How do you get a grip on a protein surface that is mostly charge? Our target, a C_GCAxxG_C_C family protein from Bacillota, offers a largely helical site where acids such as E89, D125 and E129 mingle with bases such as R3, R130 and R137, around a small nonpolar patch at I123 and V126. A binder has to cover that patch while competing with water for the charges beside it. Every structure and outcome here is computed, with binding judged from predicted complexes and never measured at the bench.

Here is the target: MTRDRIYGYFIEKDNNCAETMLRALNDEYQLGIPDDSVKLVGGFGGGMGCGKACGALCGGCSAISYRLIKERAHATPELKPAVAAFAEEFVERFGSDACCELVKTYKKEDTRCLDMICMVADIADVCFERILSAEERK

And here is the starting minibinder: GIDKKDEEIIIKKIKRMARYIKRKIKKAKKNGKNSKKDIKEFLKKVARFIDKIIIILRMAKKK

Predicted complex (target, then binder):
């Protein structure tokens, strides 16, 4: 389960929430994302540095994008529904997608948002299971 | 209605949860006593199974 990979990246390796989510999903689902490409999501940490969209949400969206896109986003009709399902479930679970709002409830002094990121990983696992199930039936 | 692929995922998760519960009951009968830590961890795992089923149901509803 992706949640079992979060502590290692987030706490032990000092990755931010976006890097952590992308690396954990890359490992869990063998996405083949090159290590250097994880740099692309680093800027999502701290809600893009200004309390906007949660970095774990954006990192998860980036993983879904990498798994589904073969050429480009506009040629990938399943992309938007899959990313929307993930983002909408995130907001359903946490009440907001804004880092500045989420930290009021979910950020702890010692572990920061670790527990929330684990819950985001559970949502992402469901998304990937649905993606894989759809592909197996084709 | 719930499409067939979402239904299959839900059934698979329910079966996995049922096997996990059965395994833990069998282990508890052999040991005769469970610590509070063991009970807490069991309940956490069952809650995670249920949570993922609820997530799938919500995603299927919005389709």
């Amino acid at each position: 389960m992706t949640r079992d990979r979060i502590y290692g990246y987030f706490i032990e390796k000092d990755n931010n929430c976006a890097e952590t989510m992308l690396r954990a999903l890359n490992d869990e689902y063998q996405l083949g994302i090159p290590d250097d490409s994880v740099k692309l999501v680093g800027g999502f940490g701290g809600g893009m540095g200004c309390g906007k969209a949660c970095g774990a949400l954006c990192g998860g969206c980036s993983a879904i994008s990498y798994r589904l896109i073969k050429e480009r986003a506009h040629a990938t009709p399943e992309l938007k529904p899959a990313v929307a399902a993930f983002a909408e479930e995130f907001v359903e679970r946490f009440g907001s997608d804004a880092c500045c709002e989420l930290v009021k409830t979910y950020k702890k002094e010692d572990t920061r948002c670790l527990d929330m990121i684990c819950m985001v990983a559970d949502i992402a696992d469901v998304c990937f299971e649905r993606i894989l199930s759809a592909e197996e039936r084709k | 209605g719930i499409d067939k692929k979402d239904e299959e995922i839900i059934i698979k998760k329910i079966k996995r949860m049922a096997r996990y519960i059965k395994r833990k009951i069998k282990k508890a009968k052999k040991n005769g006593k469970n610590s509070k830590k063991d009970i807490k961890e069991f309940l956490k795992k069952v809650a995670r199974f249920i949570d993922k089923i609820i997530i799938i149901l919500r995603m299927a509803k919005k389709k």

The binder lays two helices across the site. On the first, I9 rests against target E129, R130 and S133, flanked by salt bridges. On the second, I55, I56 and M59 gather around target V126. At each step, a script makes swaps in the best binder so far, which we'll call the parent sequence.

We begin with K5→V/E8→Q/K45→R/K62→R, and the predicted affinity improves. On the first helix, valine keeps the lysine's contact with target A134 and adds R130, while Q8 gives up a salt bridge to target R137. On the second, R45 has no lasting partner, but R62 forms a salt bridge with target E89, where lysine only grazed neighbouring E88. The new contacts plausibly outweigh the losses, which include binder D51's bridge to target R93. All four swaps go forward.

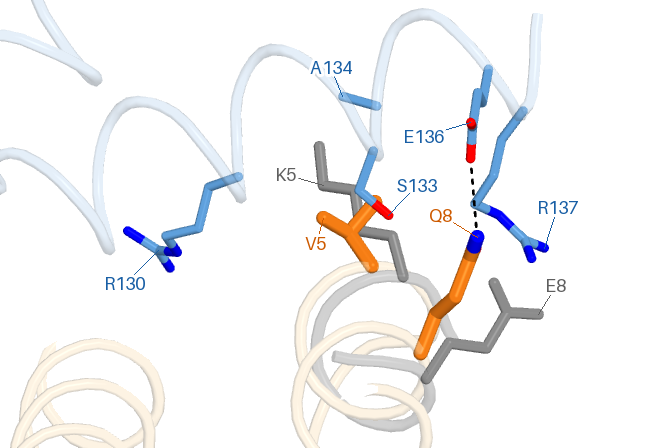
K5→V and E8→Q near target R130, S133, A134, E136 and R137, with old side chains gray, new ones orange and target residues blue. Dashes in these pictures mark polar contacts in a single prediction; the text counts only contacts that most of the models share.

With K13→R/R48→Q/I56→K/R62→N, the computed outlook is strongly negative. No reliable complex emerges, so we can only reason from the parent. Position 56 lies against target V126, probably a poor home for a charged lysine, and asparagine cannot reproduce R62's salt bridge. The changes facing target E129 and R3, at 13 and 48, can't be judged separately. We keep the parent.

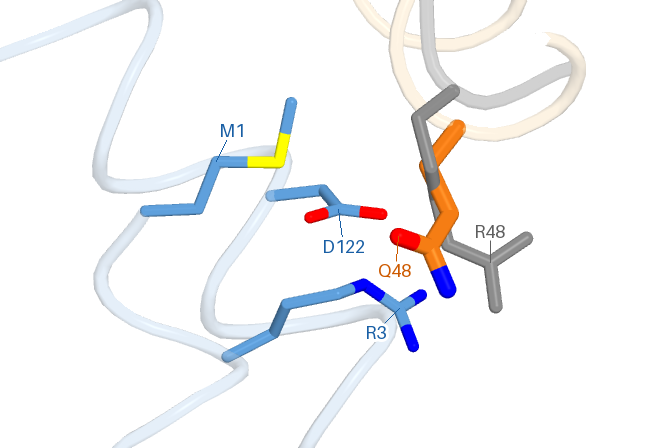
R48→Q beside target M1, R3 and D122.

The I9→V/F49→Y/I56→V variant, by prediction, may well bind more tightly than the parent sequence. Each valine is a carbon smaller than the isoleucine it replaces: V9 still meets target E129 and R130 but lets go of S133, and V56 stays on V126. Y49 reaches target M1, which phenylalanine did not. Binder K12 and R16 also gain salt bridges to target E136 and E129, and V5 a backbone hydrogen bond to S133. Perhaps smaller side chains let the first helix settle better. This is our new parent.

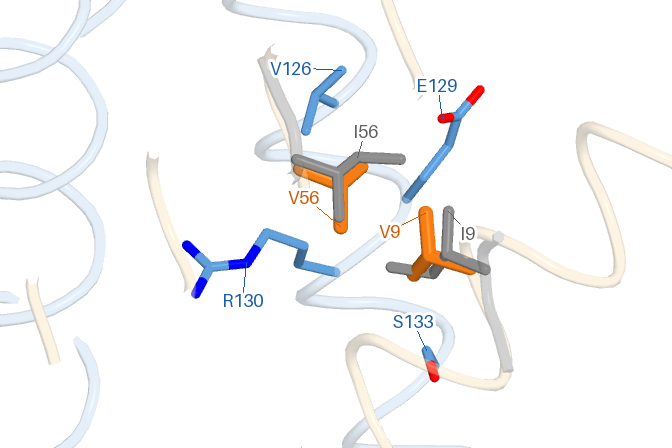
I9→V and I56→V with target V126, E129, R130 and S133.

For Q8→A/K12→Y/M59→R/R62→F, the model gives badly impaired binding. It cannot place the binder with any certainty. In the parent, Q8 and K12 both engage target E136, R62 pairs with E89, and M59 lies across A85, E89, V126 and R130. The swaps strip out those polar partners and put a charge into a partly nonpolar spot, and any of that could be responsible. The parent stays.

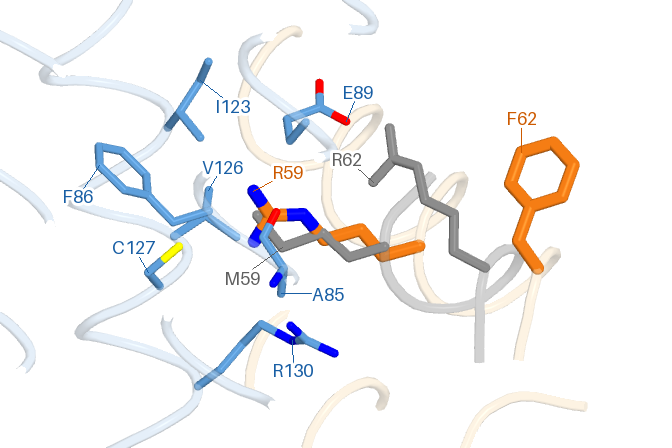
M59→R and R62→F laid onto the earlier design's pose, near target A85, E89, I123, V126, C127 and R130.

In the modelled complex, R45→L/R58→K/K63→D binds much less favorably than the parent. By now R45, on the second helix, has a salt bridge to target D4, and leucine keeps only the contact with M1. K58 still pairs with target E89 but loses E92, and binder Q8's hydrogen bond to target E136 disappears. At the binder's tail, D63 turns a repulsion from target R130 into a salt bridge, which apparently cannot make up for the rest. We discard these swaps.

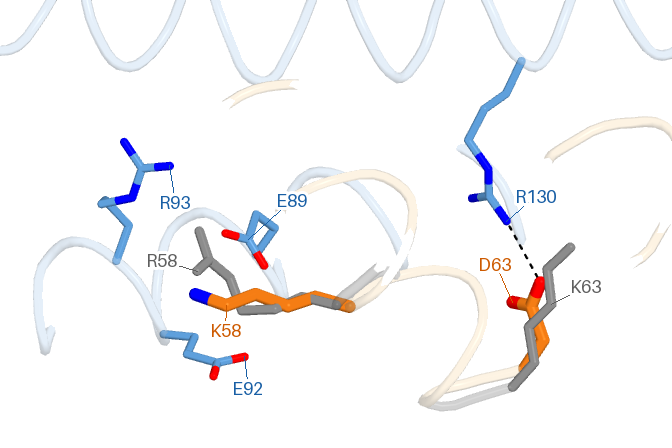
R58→K and K63→D with target E89, E92, R93 and R130.

Predicted binding by V5→A/K13→R/Y49→F/D51→L trails that of the parent. R13 preserves the bridge to target E129, and L51 removes an acid from beside target D122. But alanine no longer reaches target R130, phenylalanine loses M1, and binder R45 and Q8 lose their partners too. The edges of the interface seem to loosen, so the parent stands.

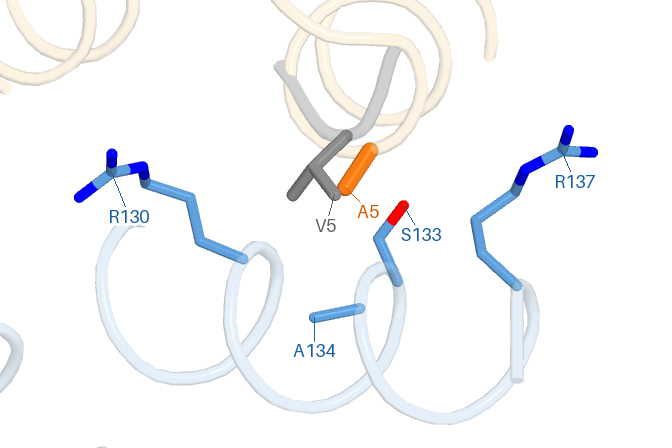
V5→A near target R130, S133, A134 and R137.

For Y49→M/K52→V, the computed affinity declines. Methionine fails to hold target M1, and binder R45's bridge to target D4 goes as well. K52 had been doing double duty, laying its carbon chain along target D122 and V126 while its amine paired with D125. Short, uncharged valine retains only D122, a likely part of the cost. Neither swap is kept.

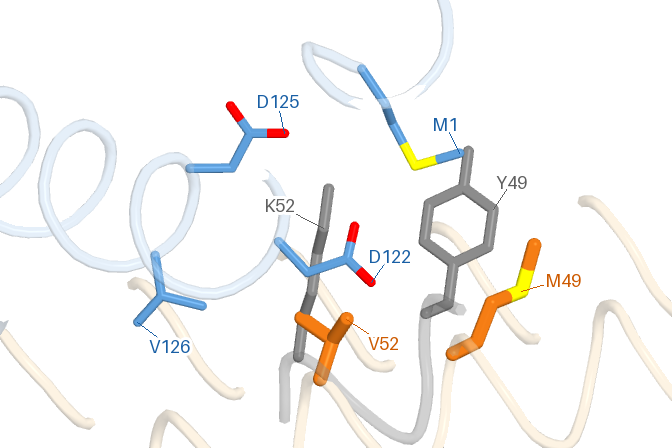
K52→V and Y49→M with target M1, D122, D125 and V126.

Next comes V5→I/K52→N/R62→Y, and the predicted outlook is sharply negative. Isoleucine, though larger than valine, loses target R130. Asparagine at 52 keeps only target D122, just as valine did, which suggests that polarity cannot replace lysine's reach and charge. Y62 offers target E89 a hydrogen bond in place of a salt bridge, and binder Q8 and R45 disengage. We stay with the parent.

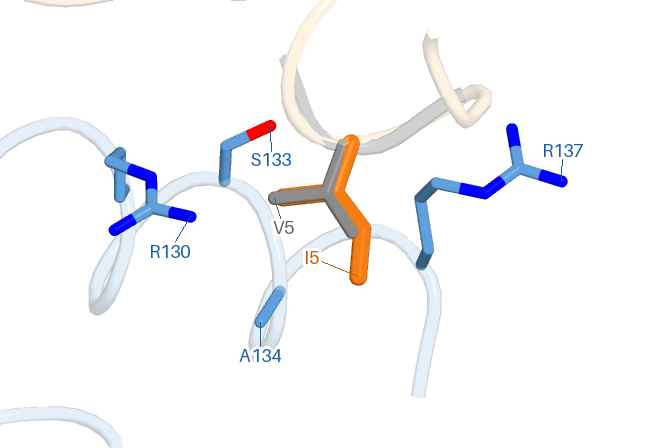
V5→I among target R130, S133, A134 and R137.

As modelled, K4→E/V5→L/R16→Y/R45→Y may well bind far less tightly than the parent. E4 gains a salt bridge to target R137, but L5 loses R130 and the backbone bond to S133, and neighbouring binder D6 loses its bridge to R130. The tyrosines give up salt bridges to target E129 and D4. Notice that alanine, isoleucine and leucine at 5 have all missed R130, hinting that valine is a particular fit. The parent is unchanged.

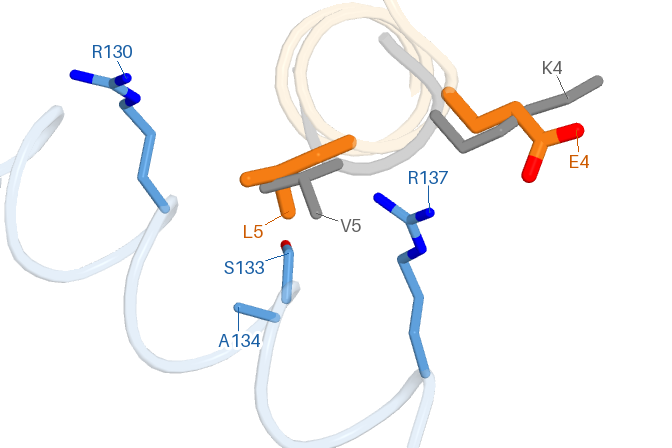
V5→L and K4→E beside target R130, S133, A134 and R137.

The prediction for R45→L/D51→E/I55→H is severely impaired binding. There is no trustworthy arrangement to inspect. Leucine again cannot pair with target D4, and E51 keeps a negative charge near D122. I55 had covered target I123 and V126, and a polar histidine ring probably suits that patch poorly, though it isn't tested alone. Nothing carries forward.

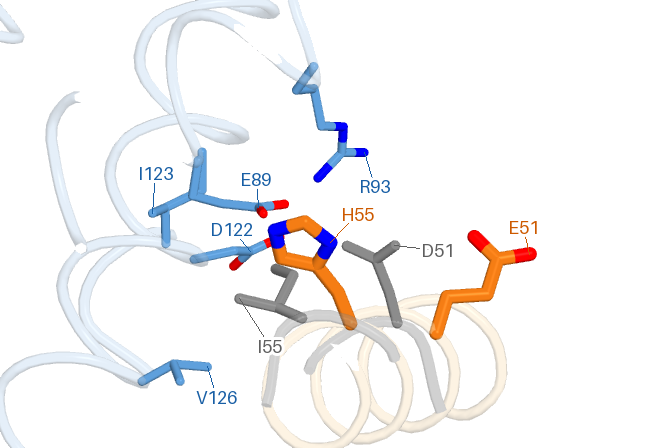
I55→H and D51→E laid onto the earlier design's pose, with target E89, R93, D122, I123 and V126.

In the computed complex, K4→P/R16→S binds more favorably than the parent. Proline keeps the lysine's contact with target R137, while serine gives up the bridge to E129, so the contacts don't explain the gain. Proline often sits comfortably at the start of a helix, and here it also removes a positive charge near an arginine, but those are guesses. Both swaps join the parent sequence.

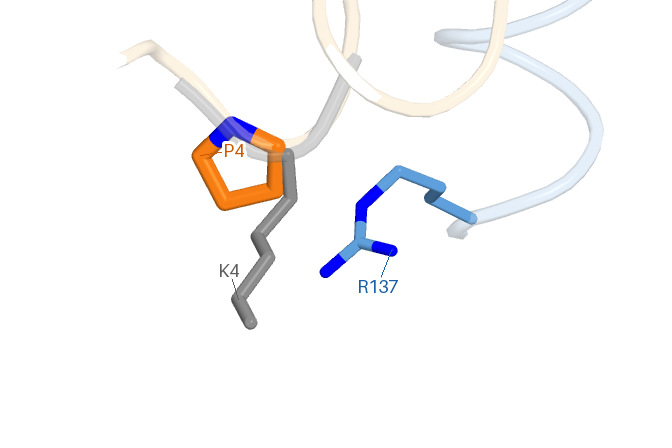
K4→P against target R137.

Modelled binding by R48→M/Y49→F/R62→F falls behind that of the parent. M48 keeps target M1 and R3 without arginine's charge clash, and this time F49 holds on to M1. The clearest loss is at 62, where phenylalanine leaves target E88 and E89 altogether, as one might expect of a nonpolar ring facing acids. Binder V5 also slips off target R130. We keep the parent.

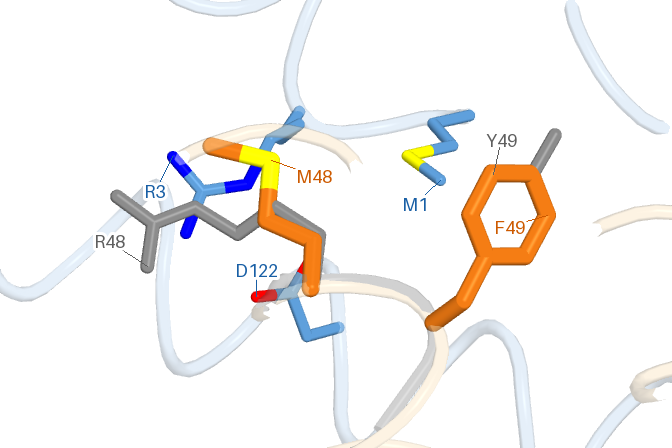
R48→M and Y49→F near target M1, R3 and D122.

For Q8→E/V9→I/R48→Y, the predicted affinity drops steeply. Restoring the starting residues at 8 and 9 recovers their contacts with target R137 and S133. But Q8's hydrogen bonds to target S133 and E136 vanish, along with binder V5's backbone bond and K12's salt bridge. Glutamine can donate hydrogen bonds where glutamate cannot, and the extra bulk at 9 may shift the helix. Y48, meanwhile, touches target M1 but not R3. The variant is set aside.

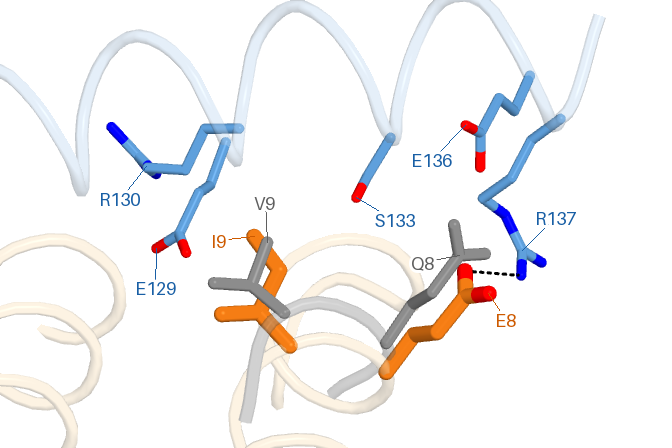
V9→I and Q8→E with target E129, R130, S133, E136 and R137.

With K15→S/N34→P, the computed outlook is about neutral. Neither position, one in the first helix and one in the connecting loop, makes lasting contact with the target before or after, which probably explains the tolerance. With no clear gain, the parent remains.

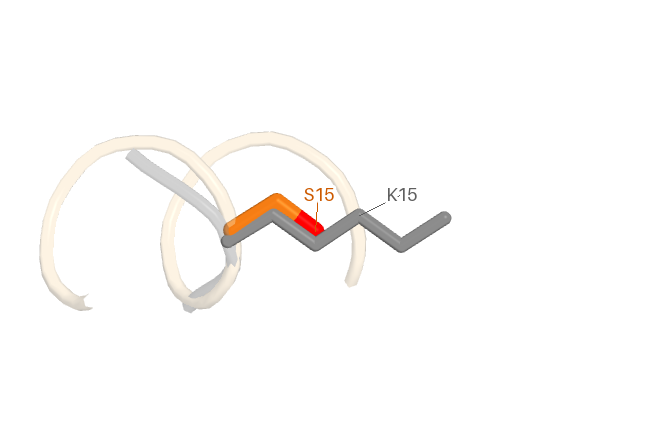
K15→S, with no target residue close enough to be drawn.

The K52→P/V56→E/R58→Y/R62→L variant is expected to bind far less tightly than the parent. The model finds no convincing way to dock it. Proline in mid-helix tends to disrupt the backbone, glutamate brings a charge up against target V126, and the salt bridges from binder 52, 58 and 62 to target D125 and E89 all become impossible. We can't apportion the blame, and we keep none of it.

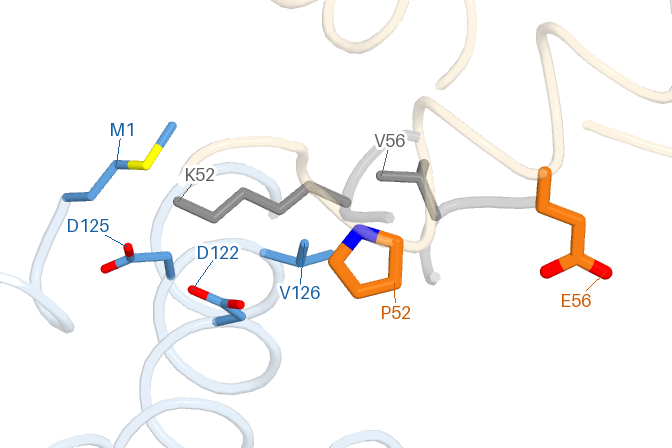
K52→P and V56→E laid onto the earlier design's pose, near target M1, D122, D125 and V126.

For P4→Y/V9→M/K13→E/R62→Q, the model again gives greatly impaired binding. E13 replaces an attraction to target E129 with a repulsion, and Q62 only brushes the acids E88 and E89. M9 extends to target V126, but Y4 leaves R137 and binder V5 loses much of its hold. The mismatched charge and the added bulk may both unsettle the first helix. The parent stands.

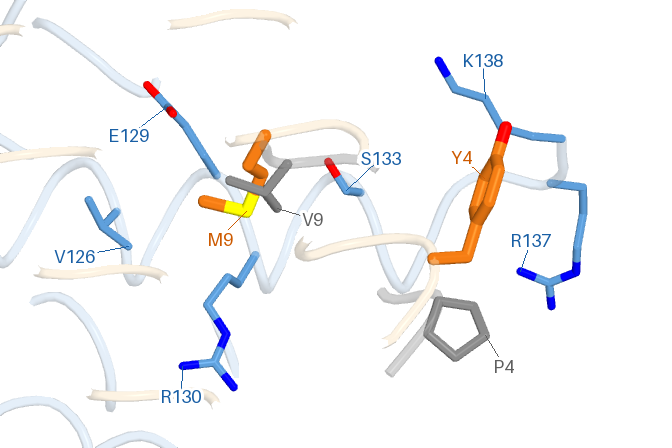
V9→M and P4→Y with target V126, E129, R130, S133, R137 and K138.

In the predicted complex, D6→E/Q8→S binds less favorably than the parent. E6 preserves the salt bridge to target R130. S8 still hydrogen-bonds to target S133 but loses E136 and R137, so glutamine's longer reach is the likelier thing being missed. We leave both swaps behind.

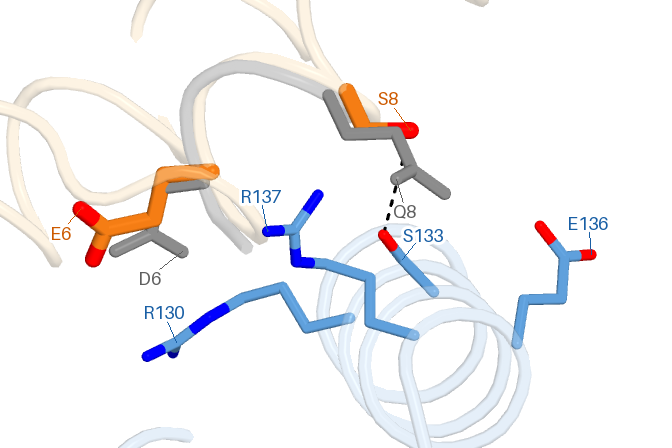
Q8→S and D6→E beside target R130, S133, E136 and R137.

Computed binding by R48→N/K63→Q resembles that of the parent. Each swap removes a positive charge from beside a target arginine. N48 stays against target M1 and R3, and Q63 only skims R130. Relieving those repulsions appears insufficient here, and the parent is retained.

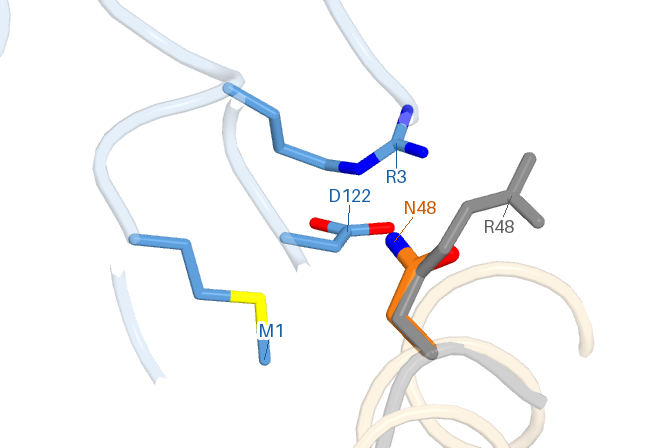
R48→N near target M1, R3 and D122.

For E7→Q/R48→Q/A60→D/K63→Q, the predicted affinity improves. Q48 lies against target M1 and R3 without a charge clash, and Q63 now hydrogen-bonds to R130. D60 sits at the fringe of that same arginine and may help organise the binder's tail, while Q7 has no lasting target contact. Binder M59 also gains target C127. R48→Q appeared earlier in a variant predicted to bind far worse, so its company matters, and no single swap can claim this gain. All four are kept.

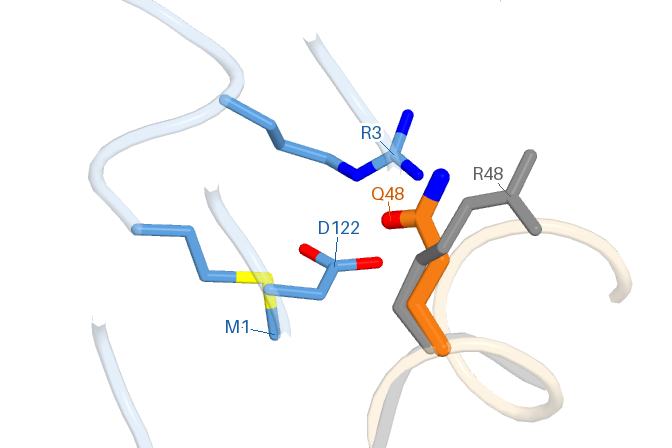
R48→Q with target M1, R3 and D122.

That gives us the best design of the run, with a confidently modelled interface and far better predicted binding than the start. It carries K4→P/K5→V/E7→Q/E8→Q/I9→V/R16→S on the first helix, K45→R/R48→Q/F49→Y/I56→V/A60→D/K62→R on the second, and K63→Q at the tail.

Here is its sequence: GIDPVDQQVIIKKIKSMARYIKRKIKKAKKNGKNSKKDIKEFLKRVAQYIDKIIIVLRMDKRQ

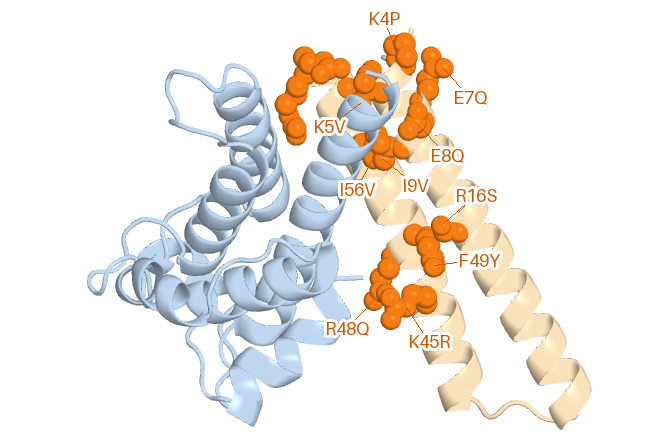
The whole final complex, with the target pale blue, the binder pale orange and side chains that differ from the start as orange spheres.

So what does this target want? Bearing in mind that the swaps always came in groups, the predictions favor a nonpolar centre, with binder I55, V56 and M59 over the patch around target V126. Around it they favor long, positive side chains facing the target's acids: binder K52 for D125, R58 and R62 for E89, R45 for D4, K12 for E136 and K13 for E129. On the first helix they favor compact valines at 5 and 9, an acid at 6 for target R130, and a glutamine at 8 that can reach both S133 and E136. Tyrosine at 49 suits target M1, and neutral glutamines at 48 and 63 are compatible with target R3 and R130.

The predictions argue against charged or polar groups in the nonpolar centre, extra bulk at 5 and 9, proline within the second helix, and giving up the positive charge at 13, 45, 52 or 62. They also caution against chasing salt bridges for their own sake, since new ones to target R130 and R137 turn up in much poorer variants, while binder R16's bridge to target E129 proves dispensable.